The target, a bacterial YbaK/prolyl-tRNA synthetase associated region: MNDIYKILKDLGISFKEYNHPAVFTVEEALLHKGEIDGAKIKNLFLRNKKGDKHFLFITDAFKDIDLKKLSEVTGERKLGFASLERLQKYLKLTPGSVSPLGIINDVSKEVTILLDKELLYNNDKLNFHPNINTSTIQISKDDFYKFLRWAGNEVKEIEI

The starting design, a 92-residue minibinder: QKKIKVSKKEIKELRKEVKEIVEVYEEMENSEEDNEDLDDKLDKAFEELQKVLKKIRFLMKNVKDPKEFFKLLKNVVVKAYAIAGYVYGFFQ

The two are predicted to dock like this:
């Protein structure tokens, strides 16, 4: 994984960083402590049934995802989780290091980004772990779009 | 409006559900690519994980003492969220 801080700085993206115990984000979400505003992100690395198309789906961490509906919206017959071997092959990532910034490792731009419209329409700020769960980085949604444009992969904004 | 009290049986069932999900993801970690039987297990484990996380969120909103509930189940809750972030999604 490339250093997220260097990438953000090279792109001129301002960010806030919160250092905390690993359990903090679970407590924040479940006990409504309200210490960090904005959306929290998860990303799912998916493939179609044939296994010749791959997707990185970016959505709200706490949104329940119906893979059948996601398949219908994207026009794919059946989306499923890509294996850890595929994760290494296409994104050069290992378990525990998956993040939206991992898309930079897809130099061939073979992975399509699926971006949940609800995530960005409902939130002006996004929070994610920079490959460790003791830090949370917050950036604006405009800067997140800037990052995605810079990455250069195909982006499909979807409603689900 | 009545607040829910969680029984020891319900806690035991929740722990068992999380353990079964963890076992599927551990199998994935030790497996070769393109294992169709494992793919089906992972799809089911993902659905079960979402049900577990939804149940945890529901209980946190409706139990009499959410902080005591979280304390009681901290390891189970943290493990369930860690699996969601570790293998297929970075929980943030």
């Amino acid at each position: 994984m490339n250093d997220i801080y260097k990438i953000l700085k090279d792109l001129g993206i301002s960010f806030k960083e919160y250092n905390h115990p690993a359990v903090f984000t679970v407590e924040e979400a479940l006990l409504h402590k309200g210490e960090i505003d904005g959306a929290k992100i998860k990303n799912l690395f998916l493939r179609n049934k044939k296994g010749d198309k791959h997707f990185l789906f970016i959505t709200d961490a706490f949104k329940d995802i119906d893979l059948k509906k996601l398949s219908e919206v994207t026009g794919e017959r059946k989306l499923g989780f890509a294996s850890l071997e595929r994760l290494q092959k296409y994104l050069k990532l290992t378990p525990g290091s998956v993040s939206p910034l991992g898309i930079i490792n897809d130099v061939s731009k073979e992975v399509t980004i699926l971006l949940d419209k609800e995530l960005l329409y409902n939130n002006d700020k996004l929070n994610f772990h920079p490959n460790i769960n003791t830090s949370t980085i917050q950036i604006s949604k405009d800067d997140f779009y800037k990052f995605l444009r810079w990455a250069g992969n195909e982006v499909k904004e979807i409603e689900i | 409006q009545k607040k829910i009290k969680v029984s020891k049986k319900e806690i035991k069932e929740l722990r068992k559900e999380v353990k079964e999900i963890v076992e599927v993801y551990e199998e994935m970690e030790n497996s070769e690519e393109d294992n169709e039987d494992l793919d089906d297990k992972l799809d089911k484990a993902f659905e079960e994980l979402q049900k577990v996380l939804k149940k945890i969120r529901f209980l946190m909103k409706n139990v009499k003492d959410p902080k005591e509930f979280f304390k009681l189940l901290k390891n189970v809750v943290v493990k369930a969220y860690a699996i969601a972030g570790y293998v297929y999604g970075f929980f943030q």

The site combines a hydrophobic patch (target Leu44, Ile65, Phe81), charged neighbors (target Arg47, Asp64, Lys78) and a helix bearing target Val26 and Leu30. Nothing here is measured: all structures and binding effects are computational predictions. Each mutant is compared with the baseline, the best design so far, and its substitutions are kept only if it does better.

The first mutant, with arginine in place of Val87 and methionine in place of Tyr88, is predicted to be neutral. Arginine reaches target Ser83 and Leu84, and methionine meets target Leu44 and Phe81, yet the added contacts bring no clear gain.

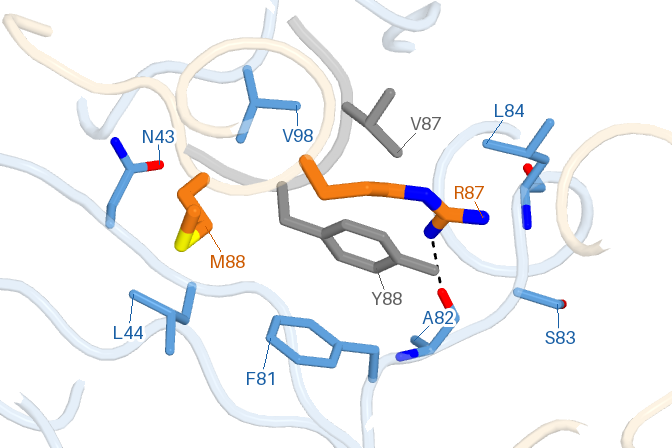
Binder Arg87 and Met88 near target Leu44, Phe81 and Leu84, with old side chains gray, new ones orange and target residues blue. Here and below, any dashes link polar atoms that lie close in one sampled model; only those that persist from model to model count as bonds in the text.

Lysine in place of Asp43 with arginine in place of Ile56 is predicted to weaken binding. A salt bridge to target Lys78 and packing against target Leu30 disappear as the binder shifts. Positive charge may suit neither neighbor.

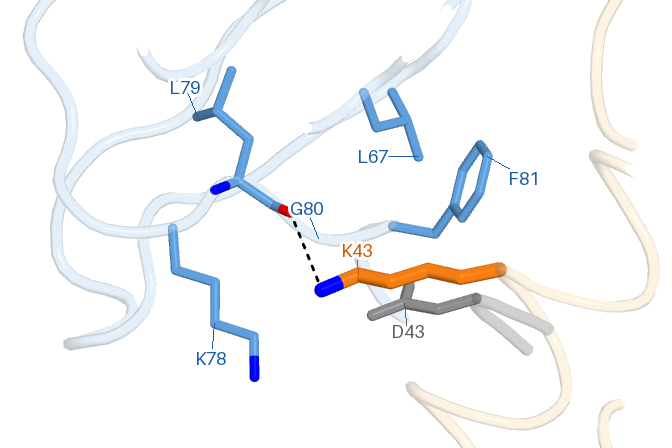
Lysine in place of binder Asp43, near target Lys78 and Leu79.

With aspartate in place of Phe46, threonine in place of Arg57 and arginine in place of Lys67, predicted binding is weaker. Aspartate pairs with target Arg47 but gives up the ring's contacts with target Leu44, Ile65 and Leu67, probably a poor trade.

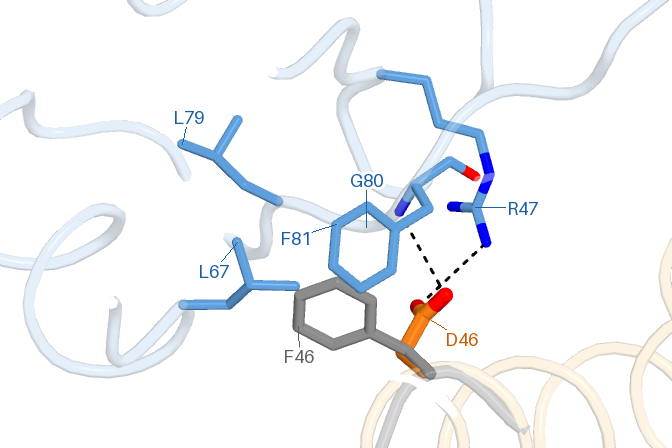
Aspartate in place of binder Phe46, near target Arg47 and Phe81.

Methionine in place of both Arg57 and Gln92 leaves predicted binding about the same. The first settles against target Phe62, while the second exchanges target Lys40 and His129 for Thr136.

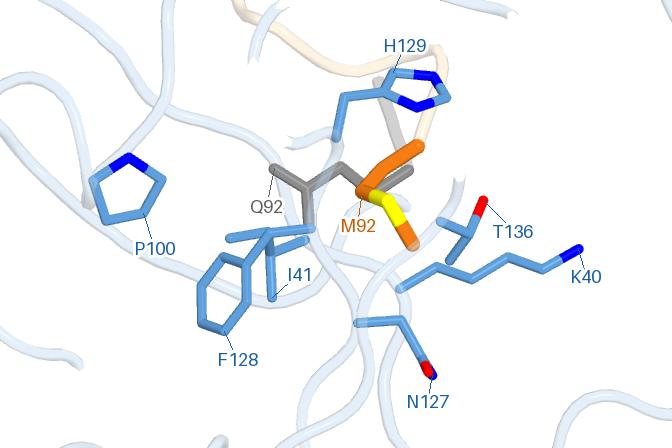
Methionine in place of binder Gln92, near target Lys40, His129 and Thr136.

Arginine in place of Lys61 with asparagine in place of Phe91 is predicted to be neutral. Position 61 has no lasting contact either way, and position 91 moves from target Phe62 to His129, suggesting that its ring is dispensable.

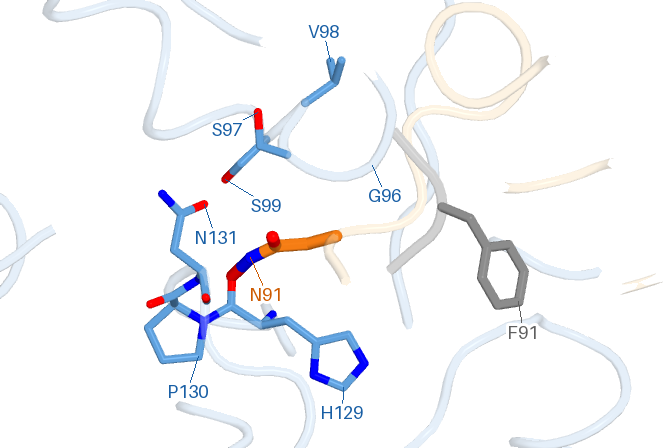
Asparagine in place of binder Phe91, near target His129.

With phenylalanine in place of Tyr88 and isoleucine in place of Phe91, the modelled interaction gets stronger. Where tyrosine only grazed the surface, phenylalanine nestles against target Lys42, Leu44 and Ile65, and its backbone hydrogen-bonds to target Asn43. Losing the hydroxyl may ease burial, though isoleucine also adds a backbone bond to target His129. Both substitutions enter the baseline.

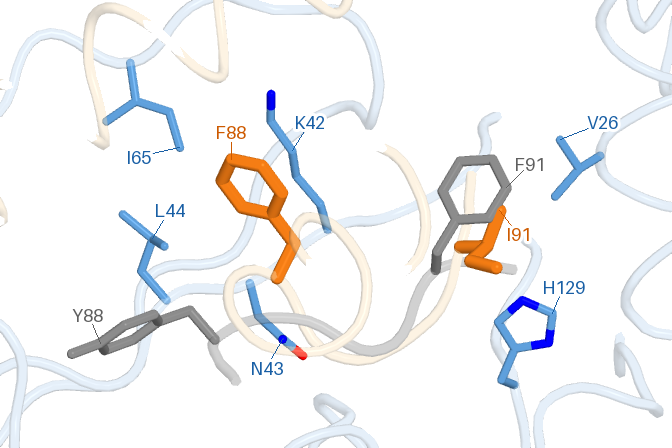
Binder Phe88 and Ile91 with target Asn43, Leu44, Ile65 and His129.

Proline in place of Glu32, valine in place of Gly85 and serine in place of Tyr86 are together predicted to be beneficial. Proline keeps the backbone bonds to target Leu84 and Glu85, perhaps stiffening its loop. Valine touches target Asn133, and serine trades tyrosine's packing for hydrogen bonds to target Gly96. All three carry forward.

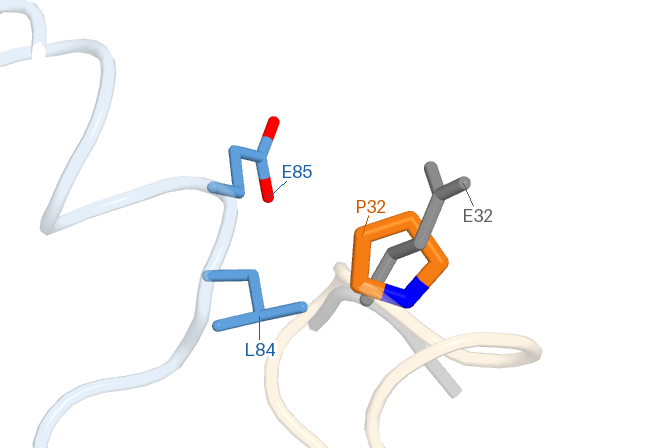
Proline in place of binder Glu32, beside target Leu84 and Glu85.

Valine in place of Gln50 with glycine in place of Ser86 is predicted to weaken binding greatly. Hydrogen bonds to the backbone of target Ile65 and Gly96 vanish, and the binder moves. Valine has no polar side chain, and glycine may loosen its helix.

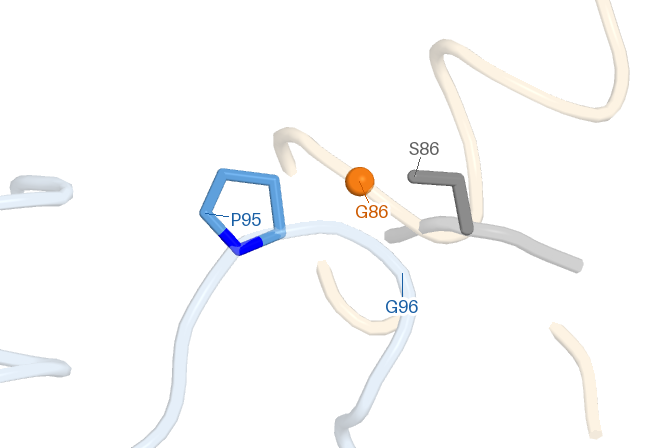
Glycine in place of binder Ser86, beside target Pro95 and Gly96.

Leucine in place of Met60 with alanine in place of Gly89 is computed to be highly unfavorable. The local contacts do not explain this: leucine still meets target Leu30 and Leu31, and alanine gains a backbone bond to target Asn43. Elsewhere, binder Lys67 and Phe70 lose packing against those leucines.

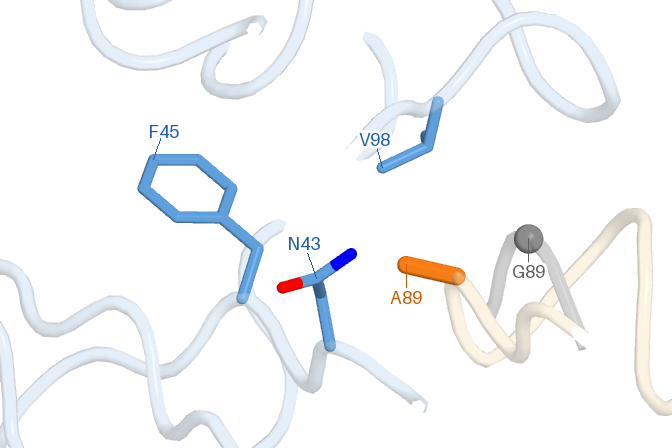
Alanine in place of binder Gly89, near target Asn43 and Val98.

With valine in place of Asp34 and tyrosine in place of Phe46, the modelled interaction gets weaker. Valine cannot keep the salt bridge to target Arg86. Tyrosine hydrogen-bonds to target Lys42 but leaves target Ile65 and Leu67, so either substitution could be responsible.

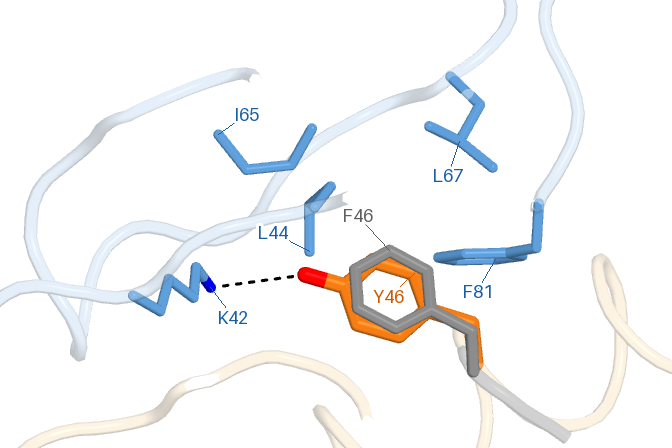
Tyrosine in place of binder Phe46, among target Lys42, Leu44 and Phe81.

Glycine in place of Val85 with proline in place of Gln92 is predicted to strengthen binding. Proline rests against target Thr25 and Val26 and keeps the backbone bond to target Lys40, possibly steadying the binder's tail. The restored glycine makes no lasting contact, so valine's touch on target Asn133 appears unnecessary. This mutant becomes the baseline.

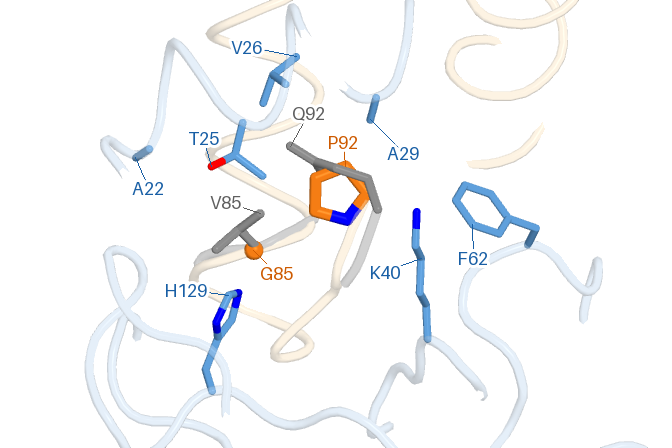
Binder Pro92 and Gly85 with target Thr25, Val26 and Lys40.

With isoleucine in place of Val77 and arginine in place of Val87, predicted binding is much weaker. Isoleucine reaches target Thr25 and arginine only skims the surface, while the binder shifts and its Pro32 loses both backbone bonds. The same arginine appeared in a neutral mutant, so the cost may depend on isoleucine or the changed baseline.

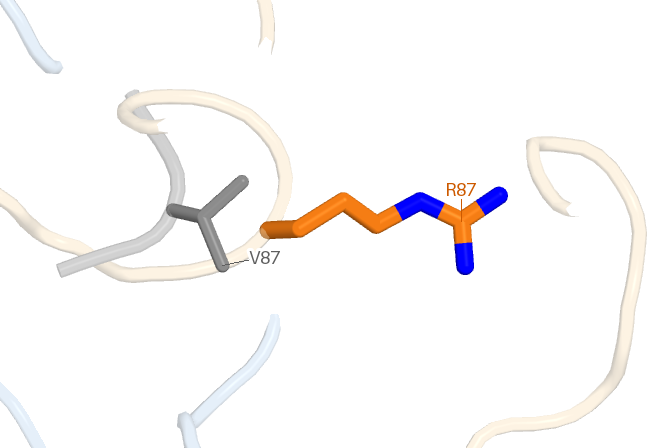
Arginine in place of binder Val87, with no target residue close enough to draw.

Glycine in place of Asp34 with alanine in place of Leu42 is predicted to be strongly deleterious. Alanine contacts target Phe81, but aspartate's links to target Ser83 and Arg86 are gone, as are binder Pro32's backbone bonds. A more flexible loop could be the cause.

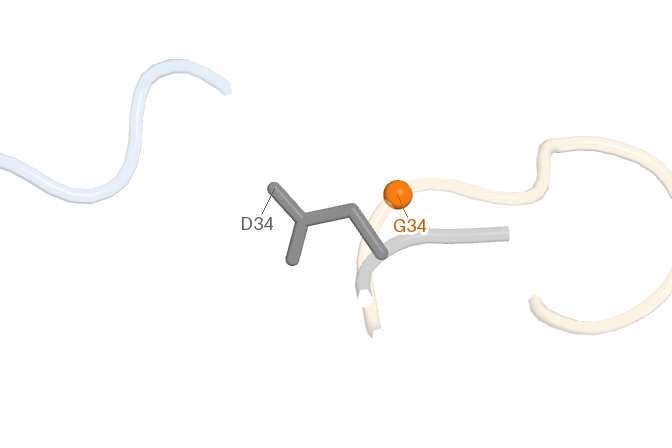
Glycine in place of binder Asp34, with no target residue in drawing range.

With serine in place of Asp40 and histidine in place of Phe46, the modelled interaction gets much weaker. Serine drops a salt bridge to target Lys78. Histidine hydrogen-bonds to the backbone of target Ile65 but loses target Leu44, and its more polar ring probably suits this patch less well.

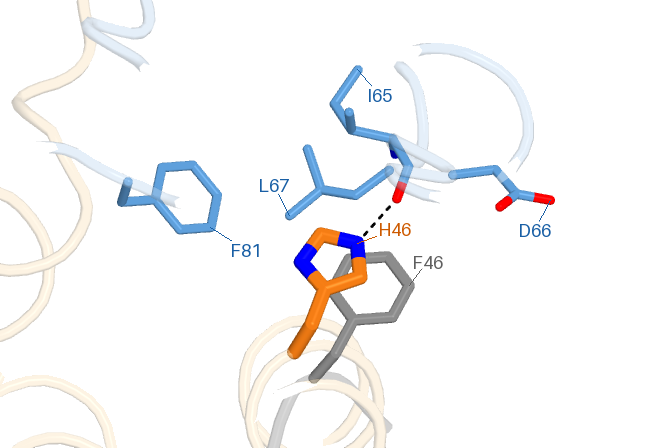
Histidine in place of binder Phe46, near target Ile65, Leu67 and Phe81.

Asparagine in place of Pro32 with glutamine in place of Gly89 is computed to be very unfavorable. The backbone bonds to target Leu84 and Glu85 break. Glutamine presses against target Asn43 and Val98, where there may be little room for a side chain, and the binder repositions.

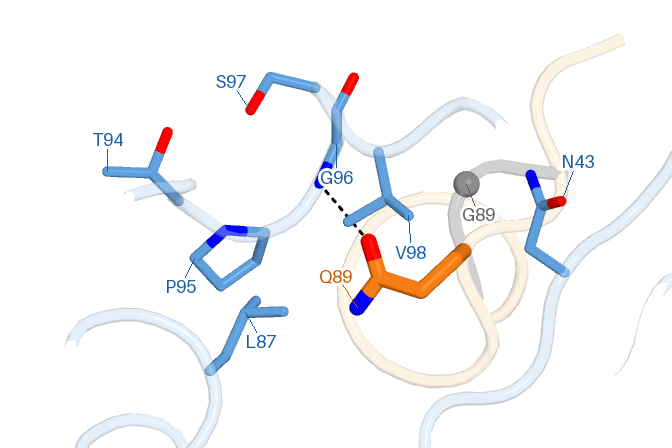
Glutamine in place of binder Gly89, near target Asn43 and Val98.

Serine in place of Asp34, phenylalanine in place of Leu42 and tyrosine in place of Phe90 are predicted to weaken binding sharply. The binder's loop again loses its hydrogen bonds to target Ser83, Leu84 and Glu85, although binder Glu33 takes over the salt bridge to target Arg86. Tyrosine keeps target Ala61 and Phe62 but loses Lys42.

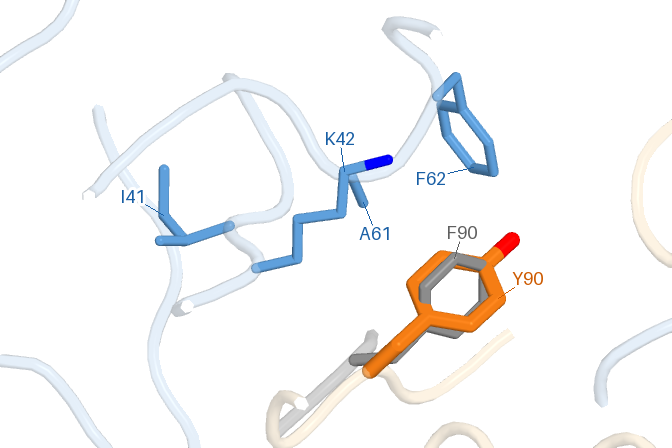
Tyrosine in place of binder Phe90, near target Lys42, Ala61 and Phe62.

Glutamate in place of Asp39 with phenylalanine in place of Leu42 is predicted to be neutral. The longer acid preserves the salt bridge to target Arg47, and the new ring meets target Phe81 without evident net benefit.

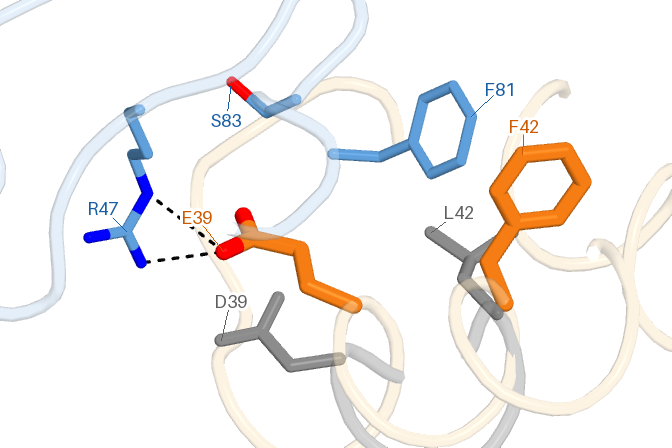
Binder Glu39 and Phe42 with target Arg47 and Phe81.

With glutamine in place of Glu33 and leucine in place of Gln50, predicted binding is weaker. Position 33 hardly engages the target either way. Leucine finds target Lys42 but, like valine earlier, cannot supply the hydrogen bond to target Ile65, a plausible source of the loss.

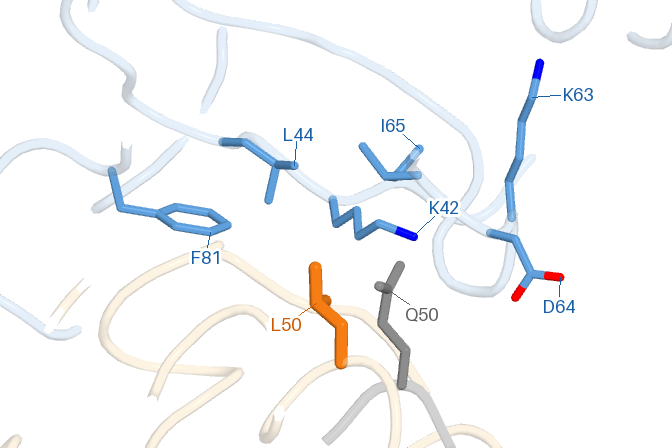
Leucine in place of binder Gln50, near target Lys42, Asp64 and Ile65.

The best design overall carries Pro32, Ser86, Phe88, Ile91 and Pro92. Its interface is confidently modelled, and its predicted binding is much stronger than the starting design's.

Its sequence: QKKIKVSKKEIKELRKEVKEIVEVYEEMENSPEDNEDLDDKLDKAFEELQKVLKKIRFLMKNVKDPKEFFKLLKNVVVKAYAIAGSVFGFIP

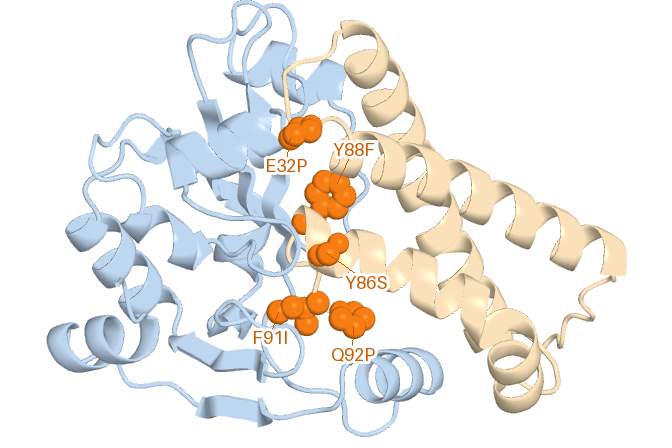
The final complex, with the target pale blue, the binder pale orange and side chains that differ from the start as orange spheres.

For this target, the predictions favor nonpolar rings at binder positions 46 and 88, against target Leu44 and Phe81. Around them they favor hydrogen bonds to the target's backbone: binder Pro32 to target Leu84 and Glu85, binder Gln50 to target Ile65, binder Ser86 to target Gly96, and binder Ile91 to target Ile41. Acids at binder positions 34, 39 and 40 pair with target Arg86, Arg47 and Lys78, while the nonpolar binder residues Ile56, Met60 and Pro92 cover the helix bearing target Val26 and Leu30.

Because substitutions always come in groups, individual preferences remain inferences. With that caution, the predictions favor keeping glycine at binder position 89 and avoiding more polar side chains at 46, aliphatic ones at 50, positive charges at 43 and 56, and changes that pull the loop around binder Pro32 and Asp34 off the target.